The site on this putative head decoration protein is made mostly of loops, with aromatic rings, exposed backbone and charged side chains lying close together. A binder has to cover the nonpolar surface while supplying partners for the polar groups it buries. The binder here is a nanobody, numbered sequentially along its chain rather than by an antibody scheme.

Target: MVQAIYEPDDLAGNSNWDGVKPQQLWAGEYPKHTSSGKAGGASSVVYAKYEVVAYDKATDTYIKYDPAAAEGEAAGVPVGFTCQPTVGGGSIQVYDSGAPNHEALVWPASIDTFAERKAAFAYAGSNIFVARLLG

Starting nanobody: QVQLAESGGGLVQPGGSLRLSCSASGGFFTSGLVGWYRQAPGKQRELVASIITGRRVLTNYADSVKGRFTISRDNVEKRVYLEMNNLKPEDTAVYYCNALIDGELYWGQGTQVTVSS

The predicted pose of the binder on its target:
């Protein structure tokens, strides 16, 4: 399938209008791989849909990505992003390959530019290559 | 502006082979993500094969080409290849490569593959 590039209609009056453009997740039909596991932290820790996460091998859990983590800490290495929302202690599936639209993912507030987001996955040596989809 | 270039298309008999190549303008190719698509007259463009080269090499193939086509990347030559074996008349199409380069999706102009006796 060729993935079409869309210009979302941002005219007022559509039934789902709220000033937020729909975000297309994938730039193309590149290989998408998921890993399954356990979300880290207490049940009060919330993971959003499409949230960038790290992996802690010591606990065998996916954890919050922390771009301020010290060098060598697992939290500083973004390994992928969640397929669905979950909470700490719950089951989690994580995409770890593909070409997602960087604006469709949930990032820490401190990582808010394409360049920073590209660099984060490059630092990780990831099979995720973020894209700038049209608009 | 980056331009992608396909080469290696042509006329071939059924059962024959072709090797397509995709490169970026200026001979430099930095994308870890490349796809091959094809479009026959009157048909929608469809994925043939795609490759990601990051921590692991991952590939994806359309069911209609599995076992006959192989996508690969040559990091020395900075090219992506589609090796097409046991070609059939239904493989006749214009073949396009695409690549994600620095966050932007680029397409080539296409190369014609014709499988006919």
């Amino acid at each position: 399938m060729v993935q079409a590039i869309y210009e979302p209609d941002d005219l007022a009056g559509n039934s789902n209008w709220d000033g937020v453009k729909p975000q297309q997740l994938w730039a193309g039909e590149y290989p998408k791989h998921t890993s399954s596991g356990k979300a880290g932290g207490a049940s009060s820790v919330v993971y959003a849909k499409y949230e960038v996460v790290a992996y802690d091998k010591a606990t065998d859990t996916y954890i919050k990505y922390d771009p301020a983590a010290a060098e060598g800490e697992a939290a500083g290495v973004p390994v992928g992003f969640t397929c669905q929302p979950t909470v700490g202690g719950g089951s989690i599936q994580v995409y770890d390959s593909g070409a997602p639209n960087h604006e469709a993912l949930v990032w820490p507030a401190s990582i808010d530019t394409f360049a920073e987001r590209k660099a984060a996955f490059a630092y990780a040596g990831s099979n995720i290559f973020v894209a700038r989809l049209l608009g | 502006q980056v331009q992608l270039a396909e080469s290696g298309g042509g006329l071939v008999q059924p059962g024959g082979s072709l090797r397509l190549s995709c490169s970026a303008s200026g001979g430099f190719f930095t994308s870890g993500l490349v796809g091959w698509y094809r479009q026959a007259p009157g048909k929608q463009r469809e994925l043939v094969a795609s490759i990601i080269t990051g921590r692991r090499v991952l590939t994806n193939y359309a069911d209609s080409v599995k076992g006959r086509f192989t996508i690969s990347r040559d990091n020395v030559e900075k090219r992506v290849y589609l090796e097409m074996n046991n070609l059939k008349p239904e493989d006749t199409a214009v073949y396009y490569c695409n690549a994600l380069i620095d966050g932007e999706l680029y397409w080539g102009q296409g190369t014609q593959v014709t499988v006919s006796s």

All structures and changes in binding are computational predictions, unconfirmed by measurement. Each round mutates the reference, meaning the best design so far, and is compared with it.

## Round 1: T53L and L58K

Both mutations are in the binder's CDR2, where Thr53 grazes target Phe129 and Leu58 rests against target Pro31 and His33. Together they are predicted to be highly detrimental to binding, and the reference stays. The variant has no reliable docked position. A charged lysine may suit those rings poorly, but its effect cannot be separated from that of T53L.

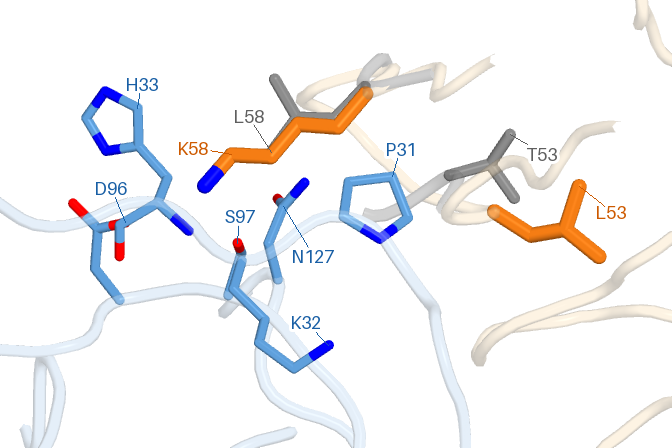
L58K and T53L overlaid on the reference pose near target Pro31, His33 and Asn127, with old side chains gray, new ones orange and target residues blue. Here and below, any dashes link polar atoms that lie close in one sampled model; the discussion ignores those that don't recur across predictions.

## Round 2: L105Y

Binder Leu105, in CDR3, lies against target Tyr30. The predicted binding outlook for L105Y is strongly negative, so it is dropped. The complex cannot be modelled with confidence, perhaps because a broad, rigid ring fits poorly where the smaller leucine sits.

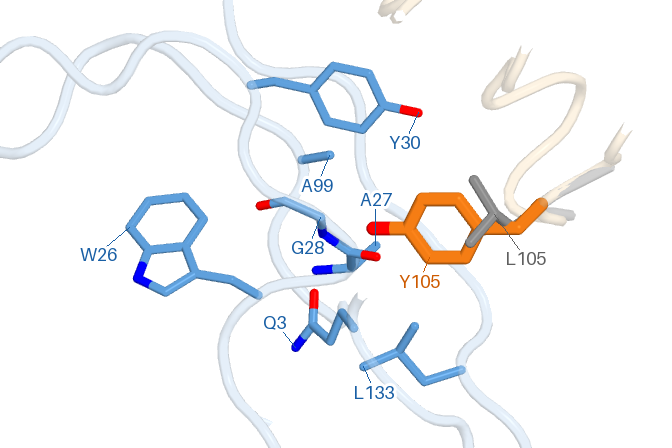
L105Y overlaid on the reference pose near target Ala27, Gly28 and Tyr30.

## Round 3: G103S

Gly103 in CDR3 forms a backbone-to-backbone hydrogen bond with target Arg132. There is reason to expect that G103S makes binding much weaker, and glycine stays. No dependable binding mode emerges. The close backbone approach may leave no room for a side chain, or may need a conformation that glycine adopts most easily.

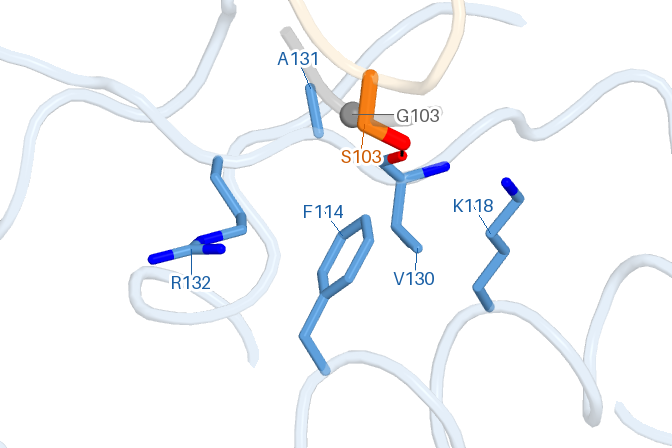
G103S beside target Val130, Ala131 and Arg132.

## Round 4: G32S and R55I

Gly32 in CDR1 only brushes target Phe129. Arg55 in CDR2 hydrogen bonds to the backbone of target Ala124, while its own backbone bonds to Gly125 and Asn127. With both mutations, the modelled association seems to improve, and this variant becomes the reference.

Ser32 now sits firmly against Phe129, and Ile55 keeps only the backbone bond to Asn127. Better coverage of the ring or the removal of a flexible, charged side chain could outweigh the lost bonds, but neither mutation can be credited alone.

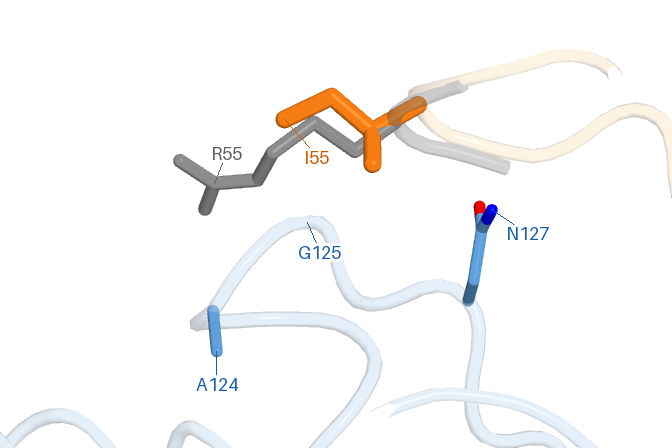
R55I beside target Ala124, Gly125 and Asn127.

## Round 5: S50Y

Ser50 in CDR2 hydrogen bonds to the backbone of target Glu29 and contacts Tyr30. The S50Y variant is predicted to bind far worse and is set aside. Its placement on the target is uncertain. Tyrosine retains a hydroxyl but holds it much farther out, probably forfeiting the bond and crowding the target loop.

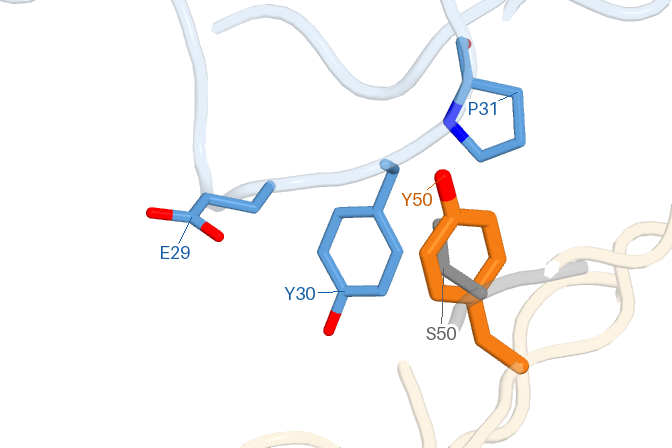
S50Y beside target Glu29, Tyr30 and Pro31.

## Round 6: G103F

This mutation puts an aromatic ring on binder Gly103, the backbone partner of target Arg132. G103F is predicted to be severely detrimental to binding and is not kept. Again there is no trustworthy model of the complex. Since a small polar group and a large nonpolar one fare alike, the likely problem is having a side chain at all.

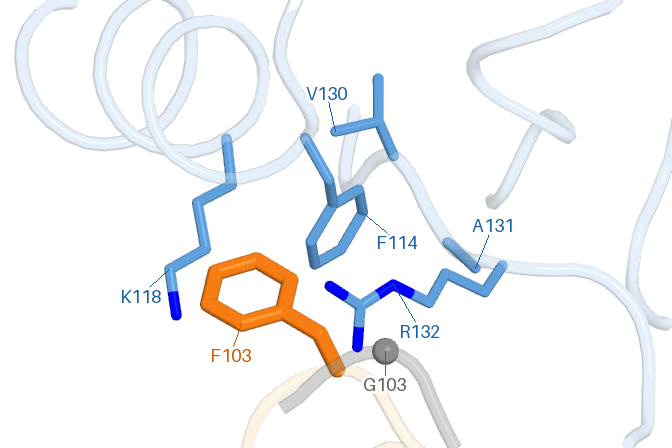
G103F near target Phe114, Lys118 and Arg132.

## Round 7: I52F and T59V

In the reference, CDR2's Ile52 nestles among target Tyr30, Pro31, Ser97, Gly98, Asn127 and Phe129, while binder Thr59 makes only glancing contact with Pro31. The computed outlook for the pair is strongly negative, and both are discarded. The variant finds no convincing position. Overfilling the space around Ile52 is a plausible cause, though T59V may contribute.

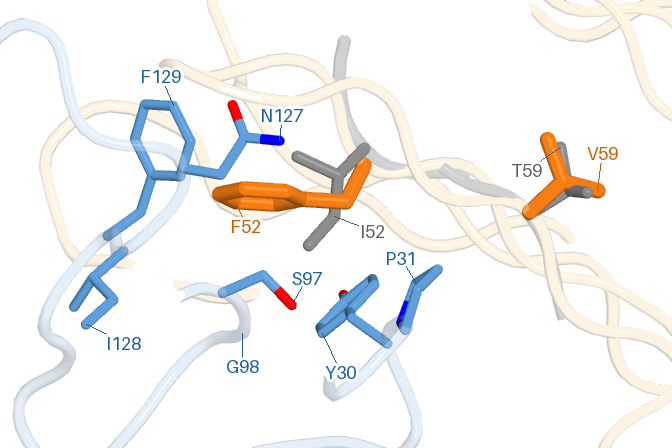
I52F and T59V overlaid on the reference pose near target Tyr30, Pro31, Asn127 and Phe129.

## Round 8: G103Q

Here a flexible, polar glutamine replaces binder Gly103, whose backbone pairs with target Arg132. G103Q is expected to make binding much weaker, leaving the reference unchanged. The docking is once more unreliable, suggesting that side-chain flexibility cannot substitute for glycine's small size or backbone freedom.

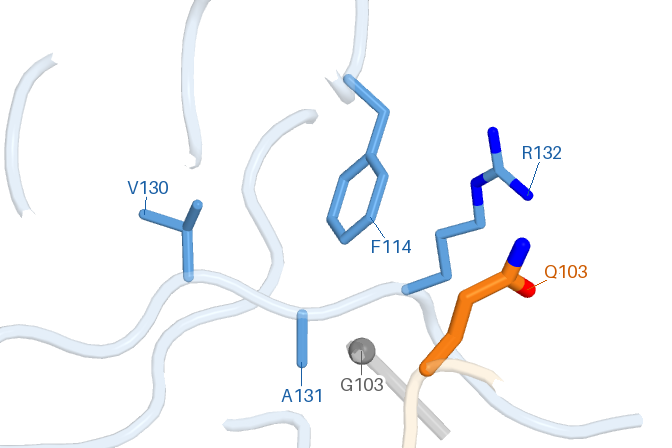
G103Q near target Phe114, Ala131 and Arg132.

## Round 9: V34F

Val34 in CDR1 has only marginal contact with target Tyr30. With V34F, the predicted association improves, and the mutation joins the reference. Phe34 is just as peripheral to Tyr30, but binder Ile55 gains packing against target Asn127. The local contacts do not explain the result; the ring may act indirectly by settling the binder's loops.

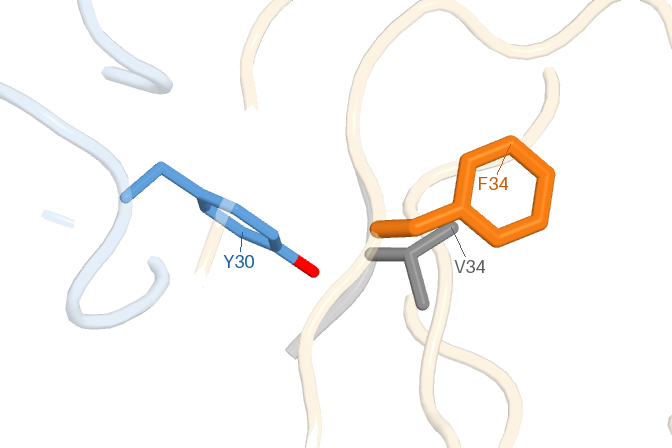
V34F near target Tyr30.

## Round 10: L58F and G103L

Binder Leu58 now leans on target Pro31, and Gly103 still bonds to the backbone of Arg132. The double variant is computed to bind far worse, and neither mutation is retained. No credible arrangement of the complex is found. Earlier glycine replacements make G103L the likelier cause, although this round cannot apportion the loss.

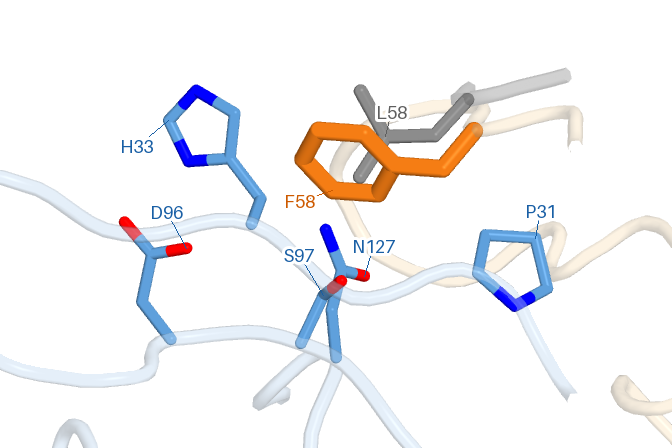
L58F near target Pro31, His33 and Ser97.

## Round 11: I52L

This mutation changes the branching, but not the size, of binder Ile52, which contacts target Tyr30, Pro31, Ser97, Gly98, Asn127 and Phe129. I52L is predicted to be detrimental to binding, so isoleucine stays.

Leu52 loses Tyr30 and Gly98. Target Asn127 also loses its hydrogen bonds to the backbones of binder Gly54 and Arg56, and its packing with Ile55. In exchange, Ile55 reaches target Gly125 and binder Asn60 bonds to the Glu29 backbone, apparently too little to compensate. Isoleucine's shape seems both to fill the site and to position CDR2.

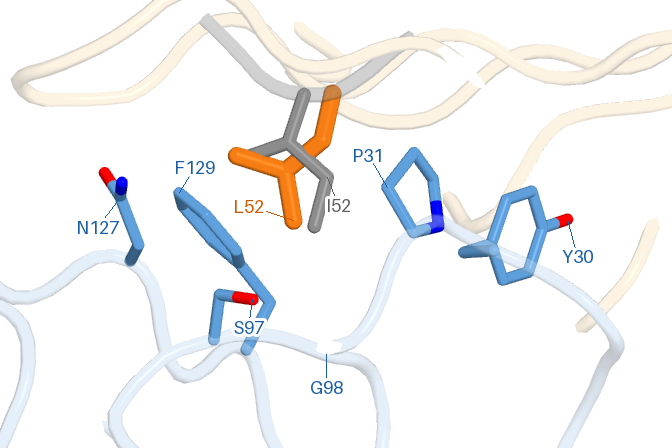
I52L among target Tyr30, Pro31, Ser97, Gly98, Asn127 and Phe129.

## Round 12: L105F

Phenylalanine replaces binder Leu105, which sits against target Tyr30. The modelled binding outlook is strongly negative, and leucine is kept. Phe105 retains Tyr30 and adds target Ala27, Gly28 and Ala131, but binder Leu33 loses target Ala99 and Ile52 loses Ser97. The ring may wedge the surfaces apart, which would also fit L105Y and implicate bulk rather than the hydroxyl.

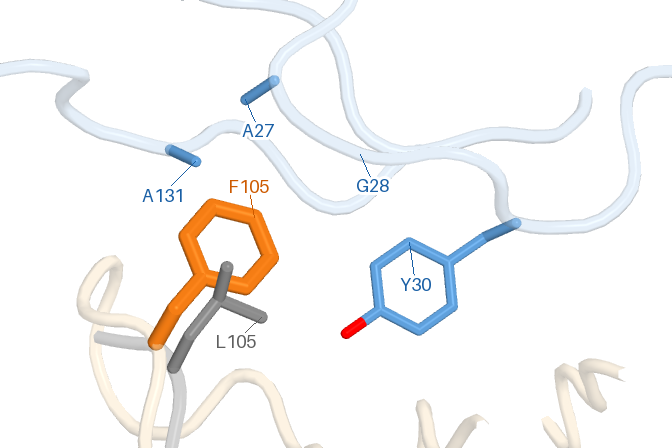
L105F beside target Ala27, Gly28, Tyr30 and Ala131.

## Round 13: L58F

This time binder Leu58, in contact with target Pro31, is mutated alone. There is reason to expect weaker binding from L58F, and the reference stands. Phe58 extends to target His33 and Ser97, while Asn127 loses its bond to the backbone of binder Gly54 and its packing with Ile55. The ring apparently gains contact at the expense of the rest of CDR2. This milder loss also points to G103L as a major contributor in round 10.

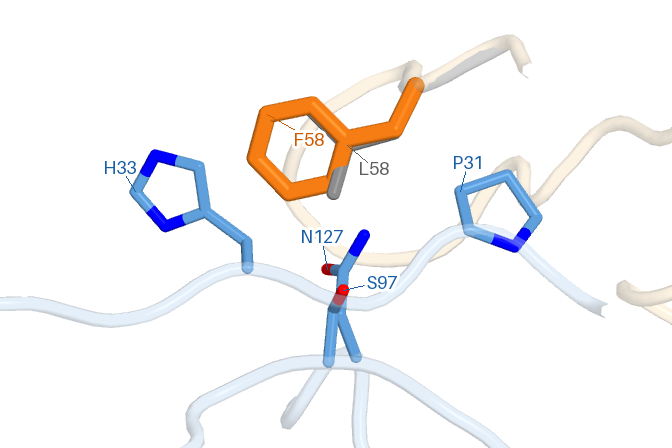
L58F beside target Pro31, His33, Ser97 and Asn127.

## Round 14: N98F

Asn98 in CDR3 hydrogen bonds to target Tyr30. With N98F, the predicted association deteriorates sharply, and the mutation is left behind. The binder cannot be placed reliably. Phenylalanine cannot supply that bond and probably crowds a tyrosine already surrounded by binder side chains.

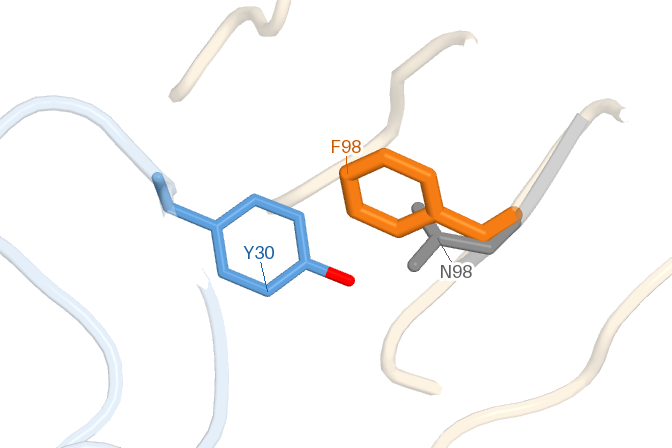
N98F overlaid on the reference pose beside target Tyr30.

## Round 15: A99L

The binder's Ala99, in CDR3, just skims target Tyr30. The A99L variant is predicted to bind much worse and is not carried forward. Leu99 gets no better purchase on Tyr30. Binder Asn60 gains a bond to the target's Glu29 backbone, but binder Leu100 loses target Ala131. The added bulk may displace CDR3, though these modest changes hardly explain so large a loss.

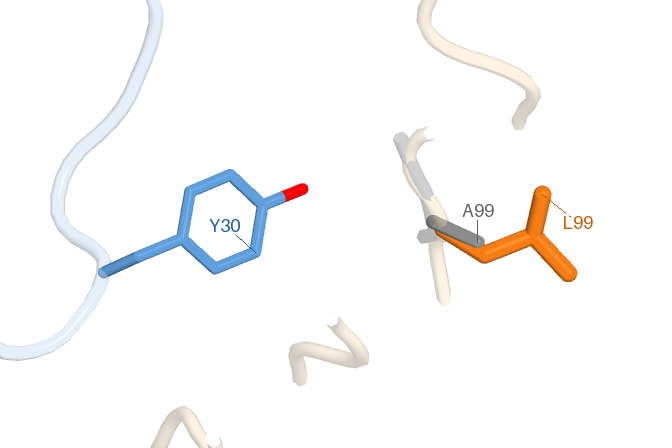
A99L near target Tyr30.

## Round 16: R56S

In the reference, Arg56 in CDR2 forms a salt bridge with target Asp96, a hydrogen bond with His33 and a backbone hydrogen bond with Asn127. R56S is predicted to be beneficial for binding and becomes the reference.

Ser56 gives up Asp96 and His33, keeps the backbone bond and adds a side-chain hydrogen bond to Asn127. Binder Ile55 also settles against target Gly125 and Ser126. A short side chain probably lets CDR2 nestle closer, which may be worth more than a salt bridge that must compete with water.

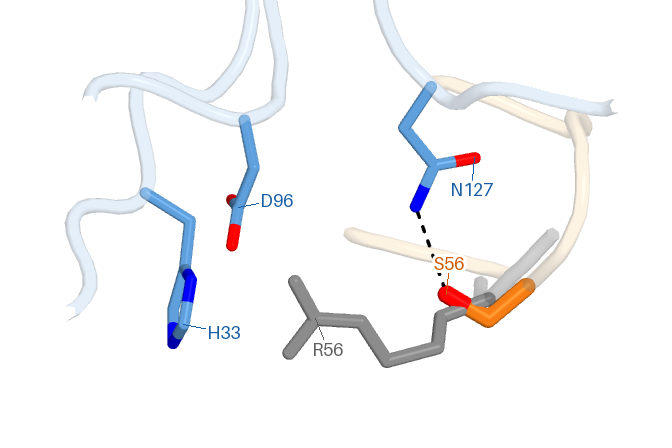
R56S near target His33, Asp96 and Asn127.

## The resulting design

The best design carries G32S, V34F, R55I and R56S. It is predicted to bind far better than the starting nanobody, and its interface is modelled with confidence.

Final nanobody: QVQLAESGGGLVQPGGSLRLSCSASGGFFTSSLFGWYRQAPGKQRELVASIITGISVLTNYADSVKGRFTISRDNVEKRVYLEMNNLKPEDTAVYYCNALIDGELYWGQGTQVTVSS

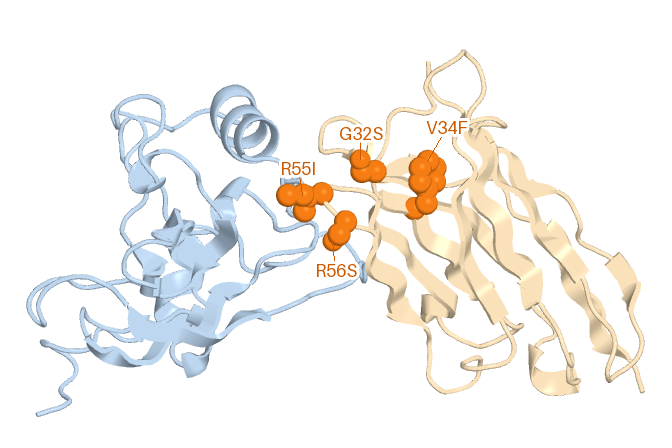
The whole final complex, with the target pale blue, the binder pale orange and side chains that differ from the start as orange spheres.

## What the target asks of a binder

The predictions favor covering target Tyr30, Pro31 and Phe129 with medium-sized aliphatic side chains, supplied by binder Leu33, Ile52, Leu58, Leu100 and Leu105. Shape matters most visibly at position 52, where even leucine falls short. Compact polar residues complete this region: binder Ser50 bonds to the target's Glu29 backbone, and Asn98 to Tyr30.

Along target Gly125 to Asn127, the models favor a close-fitting CDR2 with backbone bonds to Asn127 and serine at position 56. Ser32 and Ile55 are supported only as a pair. At target Arg132, they favor binder Gly103 for backbone pairing. Its neighbors Asp102 and Glu104 form salt bridges with Arg132, and Asp102 also with Lys118, though neither acid was varied.

The predictions argue against replacing binder Gly103, placing aromatic rings at positions 50, 58, 98 or 105, or enlarging Ala99 to leucine. The one favorable added ring, Phe34, hardly meets the target. Throughout, a side chain's new contacts are best weighed against those lost elsewhere, especially the CDR2 bonds to target Asn127.